Biochemist: The target is the protein component of ribonuclease P from an unclassified Spiroplasma: MKNSRIIKKNYEFEKIITKKNFLKNQSFVIYSIKNNENILKYGISVSKKNWKAWERNKIKRQVRSIIWEYIKTSENHSVDIIVMVRKEFEKKSFNENTNEFIKLVNKLRK

The starting binder is a nanobody: QVKLEESGGGLVQAGGSLRLSCAASGSISNIKSMGWFRQAPGKEREFVADIFLVSGSTYYADSVKGRFTIYRDNYKNTVYLQMNSLKPEDTAVYYCNAFDYDDGENYWGQGTQVTVSS

Predicted starting complex, target first:
Amino acid sequence: MKNSRIIKKNYEFEKIITKKNFLKNQSFVIYSIKNNENILKYGISVSKKNWKAWERNKIKRQVRSIIWEYIKTSENHSVDIIVMVRKEFEKKSFNENTNEFIKLVNKLRK
Amino acid sequence: QVKLEESGGGLVQAGGSLRLSCAASGSISNIKSMGWFRQAPGKEREFVADIFLVSGSTYYADSVKGRFTIYRDNYKNTVYLQMNSLKPEDTAVYYCNAFDYDDGENYWGQGTQVTVSS
Repeated sequence: MKNSRIIKKNYEFEKIITKKNFLKNQSFVIYSIKNNENILKYGISVSKKNWKAWERNKIKRQVRSIIWEYIKTSENHSVDIIVMVRKEFEKKSFNENTNEFIKLVNKLRK
Repeated sequence: QVKLEESGGGLVQAGGSLRLSCAASGSISNIKSMGWFRQAPGKEREFVADIFLVSGSTYYADSVKGRFTIYRDNYKNTVYLQMNSLKPEDTAVYYCNAFDYDDGENYWGQGTQVTVSS
């Protein structure tokens, strides 16, 4: 189900980040590693440095919505990603951030 | 904002040992991990070792497991790479790396040459 796609544990984040395979744009930094499960798995990181707790929860909800829109409209991709939210995210609309996300993740397929 | 200064490289005979050091300075409060990559002439940069500063977790490339050890000292902004049982194929420029979680940025040192002669 939907929960099998969520990366929650700290050691899973560390394994992906340590490979240093990432792409970035104005809104996101996305670290990735290939998996063998024919699904996209994701974790979301929102900085305590830049945002208060309620802001972080709002941002996480928005990013989850963006990721689900991508999953609904795209073929399965065997990848684990960590989505890190940059400060410019808050300066863009939901649609603009959705486009920024799609651009980065589509580069991972190539 | 983050400056990395490597030291400890040099020439060593096969089977020998070296210890690399990397000191971080500047805006270092958000650094989550530090580690090492290496690049031999004509090859792509490859991962060697990483340590996550809060958890203490360490990660190694398969080619160096059992021979190399990454650790930090009580000087909280310095990490070391102890390299034992060195082989000619370990010859490379070794780059210190630091990861800033808040920006998602990686910082790199200028590199230190390690040369292992047979």

Where does it sit?

Structural biologist: Against target helix residues Glu14, Lys15, Ile17 and Thr18, strand residues including Lys24, Tyr31 and Met84, and loop residues Lys20 and Lys49. CDR2 meets the helix, and CDR3 reaches the strands. Numbering is sequential along each chain. All structures and outcomes here are computed, not measured.

Biochemist: What does N30D/S55R do?

Structural biologist: The binder's Asn30, in CDR1, grazes target Lys49, and its Ser55, in CDR2, hydrogen-bonds to Glu14. With both swaps, predicted affinity is higher, and they carry forward. Asp30 forms a salt bridge with Lys49, while Arg55 forms one with Glu14 and packs against Asn10. Complementary charge probably helps, though either swap could be responsible.

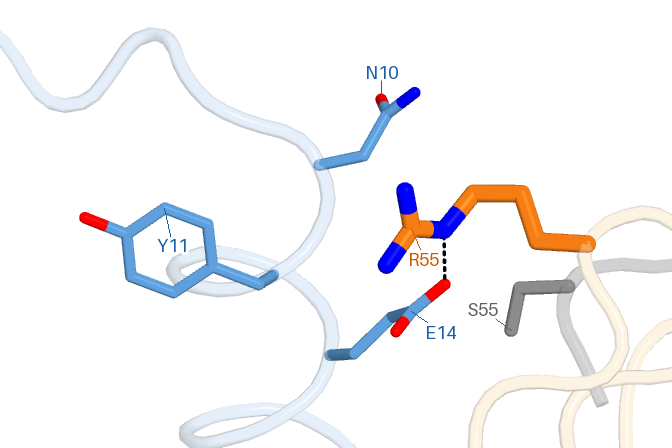
S55R beside target Asn10, Tyr11 and Glu14, with the old side chain gray, the new one orange and target residues blue. Here and below, any dashes link polar atoms that lie close in one sampled model; the text follows the consensus of the predictions, so the two can differ.

Biochemist: And Y59H, in CDR2?

Structural biologist: Tyr59 hydrogen-bonds to target Glu14 and lies against Glu14 and Lys15. The modelled interaction gets weaker, so tyrosine stays. Histidine keeps only the Glu14 packing, and binder Asp50 loses its salt bridge to Lys20. The smaller ring probably covers the helix less well.

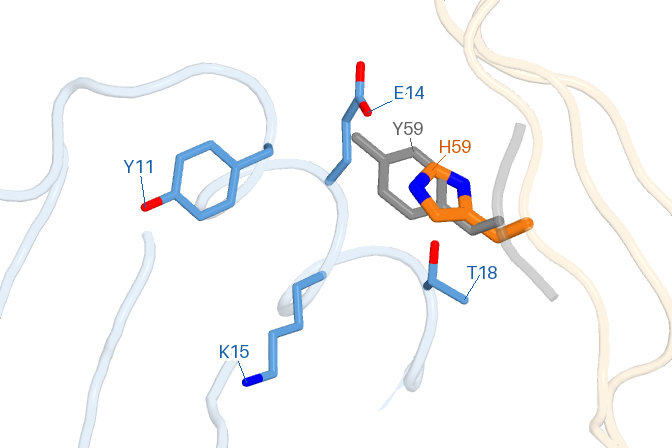
Y59H with target Glu14, Lys15 and Thr18.

Biochemist: What about F99M, in CDR3?

Structural biologist: Phe99 rests on target Ile17, Tyr31 and Met84. Predicted affinity is much higher, and the swap is kept. Met99 contacts Lys20, Phe22 and Tyr31, while binder Tyr101 gains packing and a backbone hydrogen bond with Tyr31. Flexible methionine seems to let the loop settle differently.

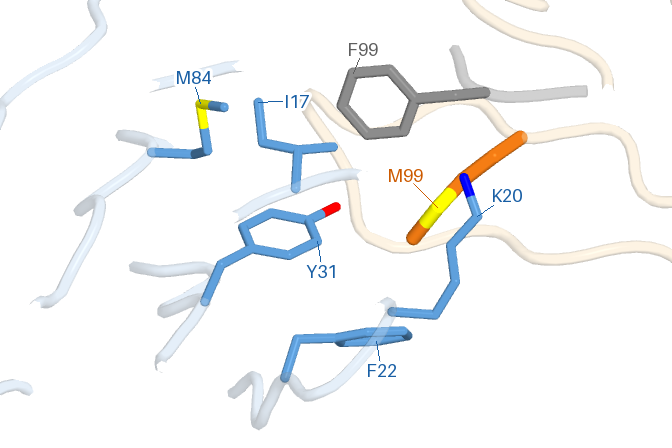
F99M among target Ile17, Lys20, Phe22, Tyr31 and Met84.

Biochemist: How does F52H fare?

Structural biologist: Phe52, in CDR2, lies across target Glu14, Ile17 and Thr18. The variant is a far poorer predicted binder and is dropped. No reliable pose emerges, but a smaller, polar ring plausibly suits this partly hydrophobic patch badly.

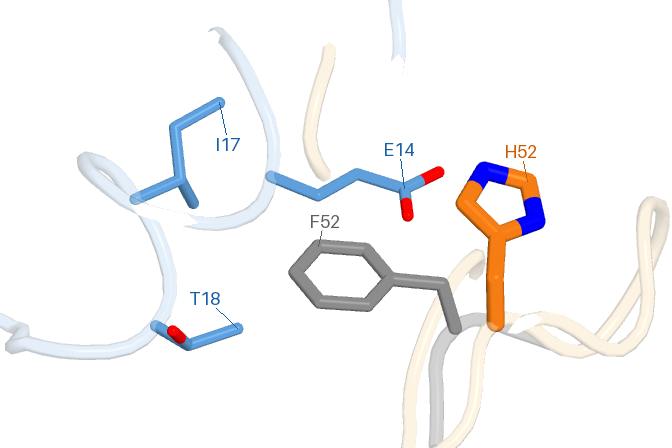
F52H with target Glu14, Ile17 and Thr18.

Biochemist: Suppose CDR3 takes Y101I/N106Q?

Structural biologist: Tyr101 now sits on target Ile17, Tyr31 and Met84, and Asn106 only brushes Phe22. The pair is predicted to be beneficial and joins the best design so far. Ile101 preserves those contacts and the backbone bond, so the patch apparently needs no aromatic ring. The longer Gln106 packs against Phe22. Their contributions can't be separated.

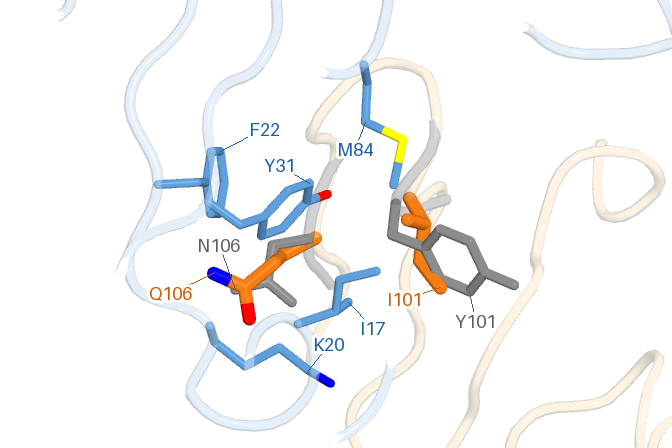
Y101I/N106Q near target Ile17, Phe22, Tyr31 and Met84.

Biochemist: And F52V/I101R?

Structural biologist: Both binder residues touch target Ile17, with Phe52 also on Glu14 and Thr18, and Ile101 on Tyr31 and Met84. The pair is expected to reduce affinity sharply and is discarded. The pose is uncertain. Valine may be too small, arginine may put charge on a hydrophobic surface, or both.

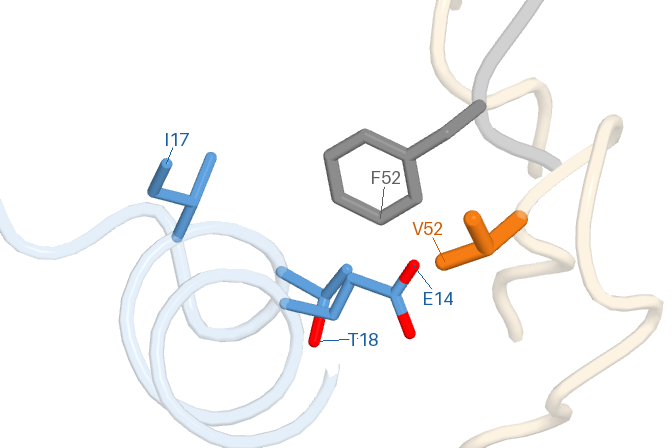
F52V with target Glu14, Ile17 and Thr18.

Biochemist: What happens with E105Y?

Structural biologist: Glu105, in CDR3, makes a salt bridge with target Lys24. The modelled interaction gets much weaker, so glutamate remains. Tyrosine finds no lasting contact. The missing bridge may contribute, but the bulky ring could also disturb the loop.

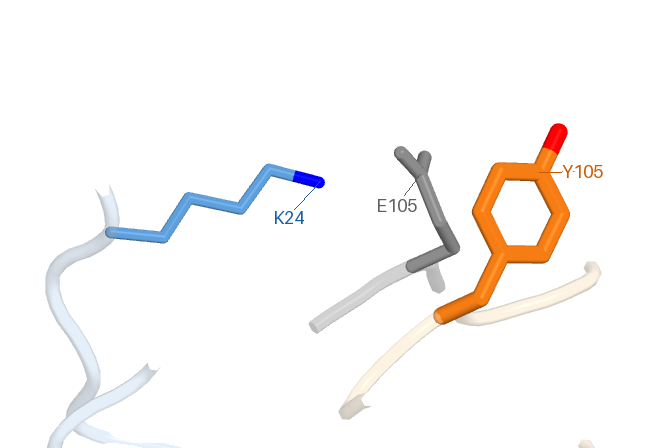
E105Y beside target Lys24.

Biochemist: What about D30K/Y59T/I101L?

Structural biologist: Asp30 pairs with target Lys49, Tyr59 covers Glu14 and Lys15, and Ile101 contacts Ile17, Tyr31 and Met84. Predicted affinity is far lower, and none of the swaps is kept. Without a trustworthy pose, I can only suspect repulsion from Lys49, lost helix coverage or a poor fit for leucine.

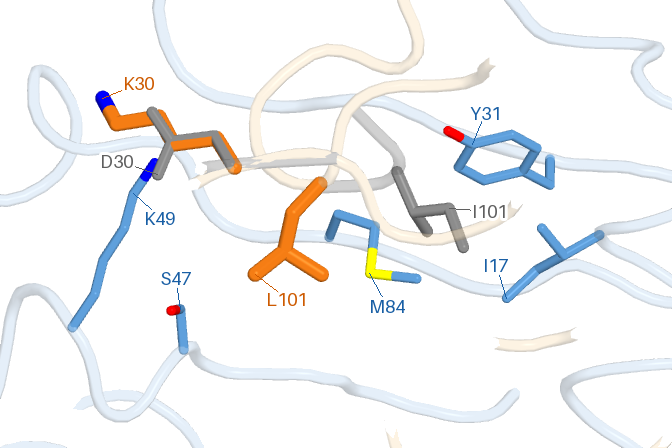
I101L and D30K laid onto the earlier design's pose, near target Ile17, Tyr31, Lys49 and Met84.

Biochemist: And S33L/D103E/G104A?

Structural biologist: Ser33, in CDR1, skims target Lys20. In CDR3, Asp103 forms salt bridges with Lys49 and Arg86, and the backbones of Asp103 and Gly104 hydrogen-bond to Lys24. This is a better predicted binder and becomes the best design so far. Glu103 keeps its backbone bond and the Arg86 bridge, and packs against Arg86. Ala104 contacts Phe22 and Val29, while Leu33 makes little contact. The added packing may explain the gain, though no swap is isolated.

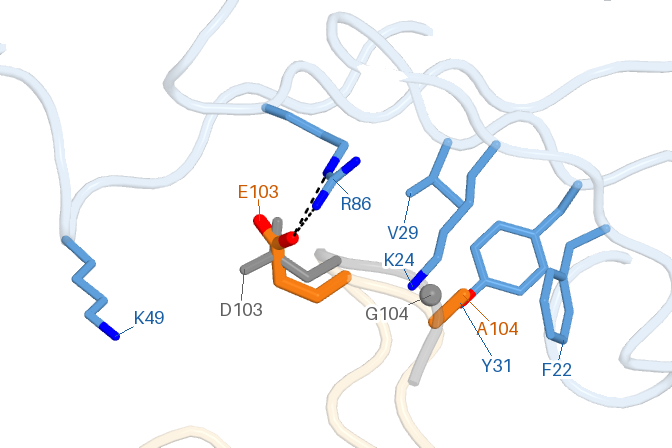
D103E and G104A near target Phe22, Lys24, Val29, Lys49 and Arg86.

Biochemist: What does R55G/E105K do?

Structural biologist: Arg55 pairs with target Glu14 and touches Asn10, and Glu105 pairs with Lys24. The combination is predicted to be neutral and isn't adopted. Neither new residue holds a contact, so the contacts don't explain this. It suggests that neither bridge is essential, and that tyrosine's problem at 105 goes beyond lost charge.

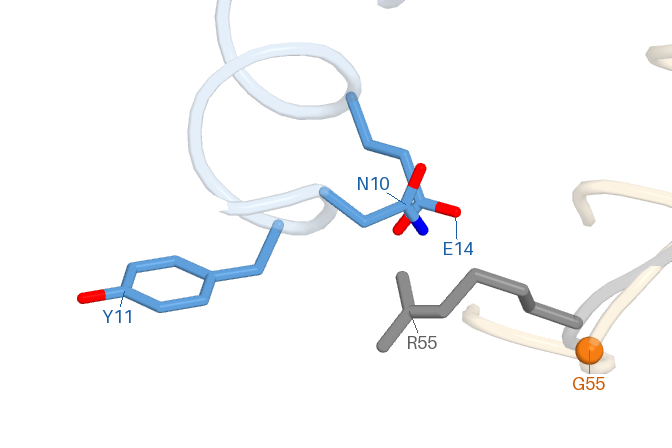
R55G beside target Asn10, Tyr11 and Glu14.

Biochemist: How about F52L/Y59F?

Structural biologist: Phe52 covers target Glu14, Ile17 and Thr18. Tyr59 hydrogen-bonds to Glu14 and packs on it, Lys15 and now Thr18. Predicted affinity is lower, so both originals stay. Leu52 misses Ile17, Phe59 keeps the packing but lacks the bonding hydroxyl, and binder Asp50 loses its bond to Thr18. Any of these could matter.

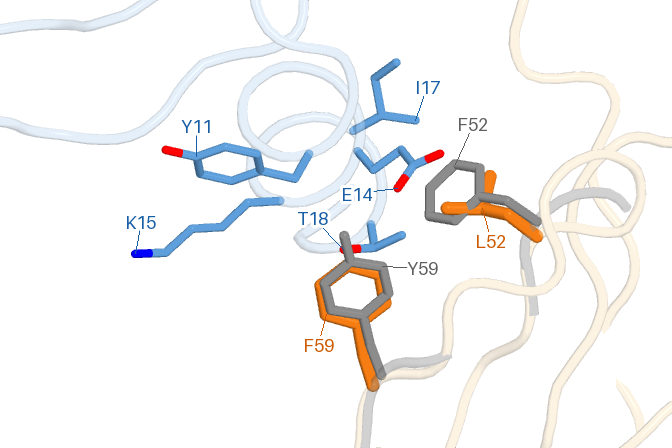
Y59F and F52L with target Glu14, Lys15, Ile17 and Thr18.

Biochemist: And I101W/D102F?

Structural biologist: Ile101 contacts target Ile17 and Met84, with its backbone bonded to Tyr31. Asp102 lightly touches Val29, Ser45, Ser47 and Met84. The pair is predicted to be strongly deleterious and is set aside. Trp101 retains only Ile17, and Phe102 makes just glancing contacts. Two large rings may keep the loop from seating against the strands.

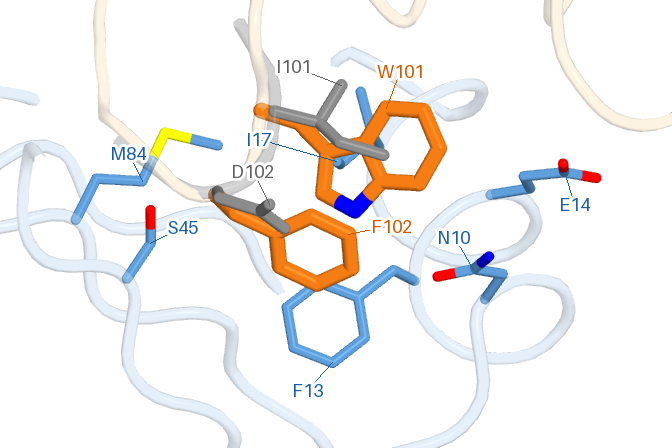
D102F/I101W near target Ile17, Ser45 and Met84, with the old binder laid onto the new pose.

Biochemist: What about Y59Q/E103R/A104V?

Structural biologist: Tyr59 spans target Glu14, Lys15 and Thr18, Glu103 pairs with Arg86, and Ala104 rests on Phe22 and Val29. The modelled interaction gets far weaker, and the variant is dropped. Gln59 keeps only Thr18, Arg103 loses the bridge and sits near the like-charged Lys49, and Val104 retains alanine's contacts. Repulsion and reduced helix coverage are plausible causes.

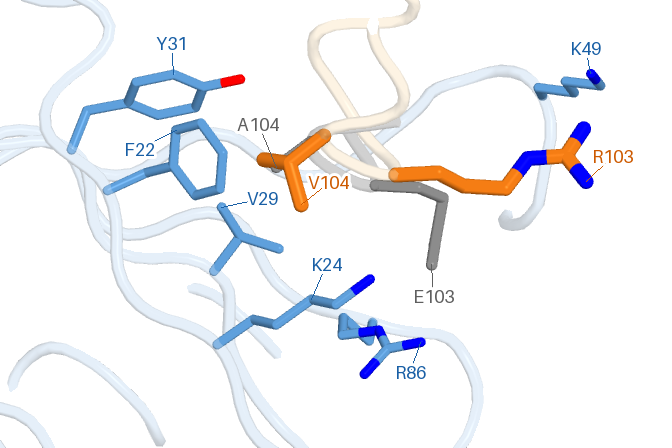
A104V and E103R near target Phe22, Val29, Lys49 and Arg86.

Biochemist: And D30N/L33N/Y59W?

Structural biologist: Asp30 bridges to target Lys49, Leu33 brushes Ile17 and Lys20, and Tyr59 lies on the helix, bonded to Glu14. Predicted affinity is about the same, so the best design so far stands. Asn30 gives up the bridge, Asn33 hydrogen-bonds to Lys20, and Trp59 keeps the helix packing without the Glu14 bond. Gains and losses may cancel.

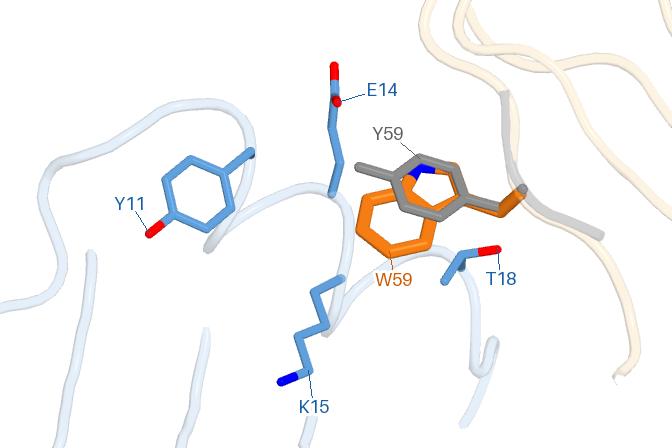
Y59W with target Glu14, Lys15 and Thr18.

Biochemist: What does F52L do alone?

Structural biologist: Phe52 again starts on target Glu14, Ile17 and Thr18. The swap is expected to reduce affinity and isn't kept. Leucine holds only Glu14, and binder Asp50 again loses its Thr18 bond. Hydrophobicity apparently isn't enough without the ring's breadth. This swap could also account for the F52L/Y59F result.

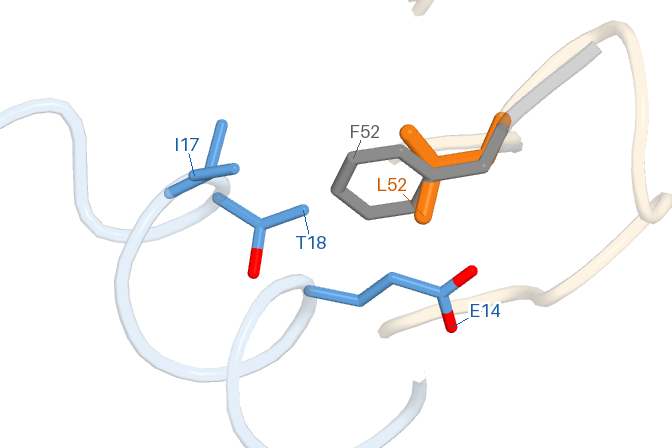
F52L with target Glu14, Ile17 and Thr18.

Biochemist: And D30A/F52Y?

Structural biologist: Asp30 pairs with target Lys49, and Phe52 covers the same three helix residues. The variant is a poorer predicted binder and is not carried forward. Ala30 scarcely reaches Lys49. Tyr52 hydrogen-bonds to the backbone of Glu14 and Thr18 but packs only on Glu14. Those bonds may not repay the lost packing, though the missing bridge could contribute.

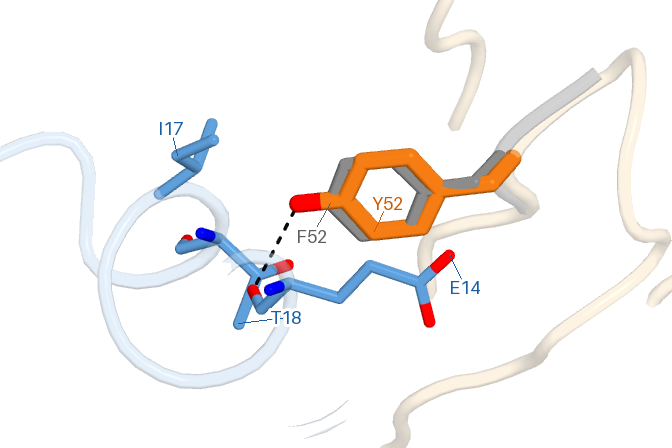
F52Y with target Glu14, Ile17 and Thr18.

Biochemist: Which design is best overall?

Structural biologist: The one with N30D/S33L/S55R/F99M/Y101I/D103E/G104A/N106Q, a far better predicted binder than the start, with a confidently modelled interface: QVKLEESGGGLVQAGGSLRLSCAASGSISDIKLMGWFRQAPGKEREFVADIFLVRGSTYYADSVKGRFTIYRDNYKNTVYLQMNSLKPEDTAVYYCNAMDIDEAEQYWGQGTQVTVSS

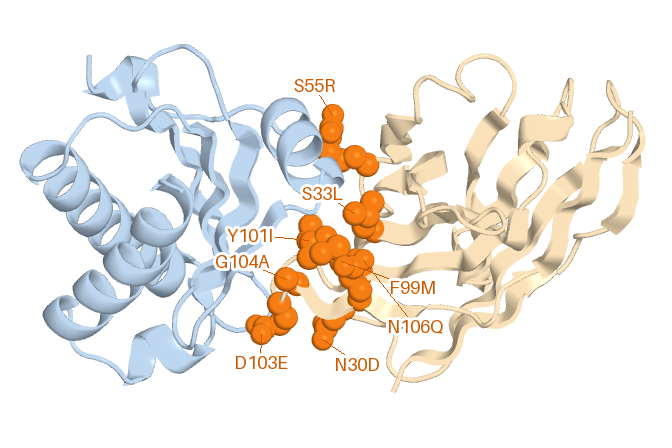
The whole final complex, with the target pale blue, the binder pale orange and side chains that differ from the start as orange spheres.

Biochemist: So what does this target want from a binder?

Structural biologist: Against the target helix, the predictions favor phenylalanine at binder position 52 and a large aromatic at 59. In CDR3, they favor flexible methionine at 99, the clearest single gain, for Lys20, Phe22 and Tyr31. Within combinations, they favor isoleucine at 101 for Ile17 and Met84, and alanine at 104 for Phe22 and Val29.

Around that core, binder Asp30, Asp50, Glu103 and Glu105 meet target Lys49, Lys20, Arg86 and Lys24, and binder Arg55 meets Glu14, though the bridges from 30, 55 and 105 appear dispensable in some combinations. The predictions argue against smaller or more polar residues at 52, histidine at 59 and tyrosine at 105. On evidence from combined swaps only, they also disfavor large rings at 101 and 102 together, and positive charge at 30, 101 or 103.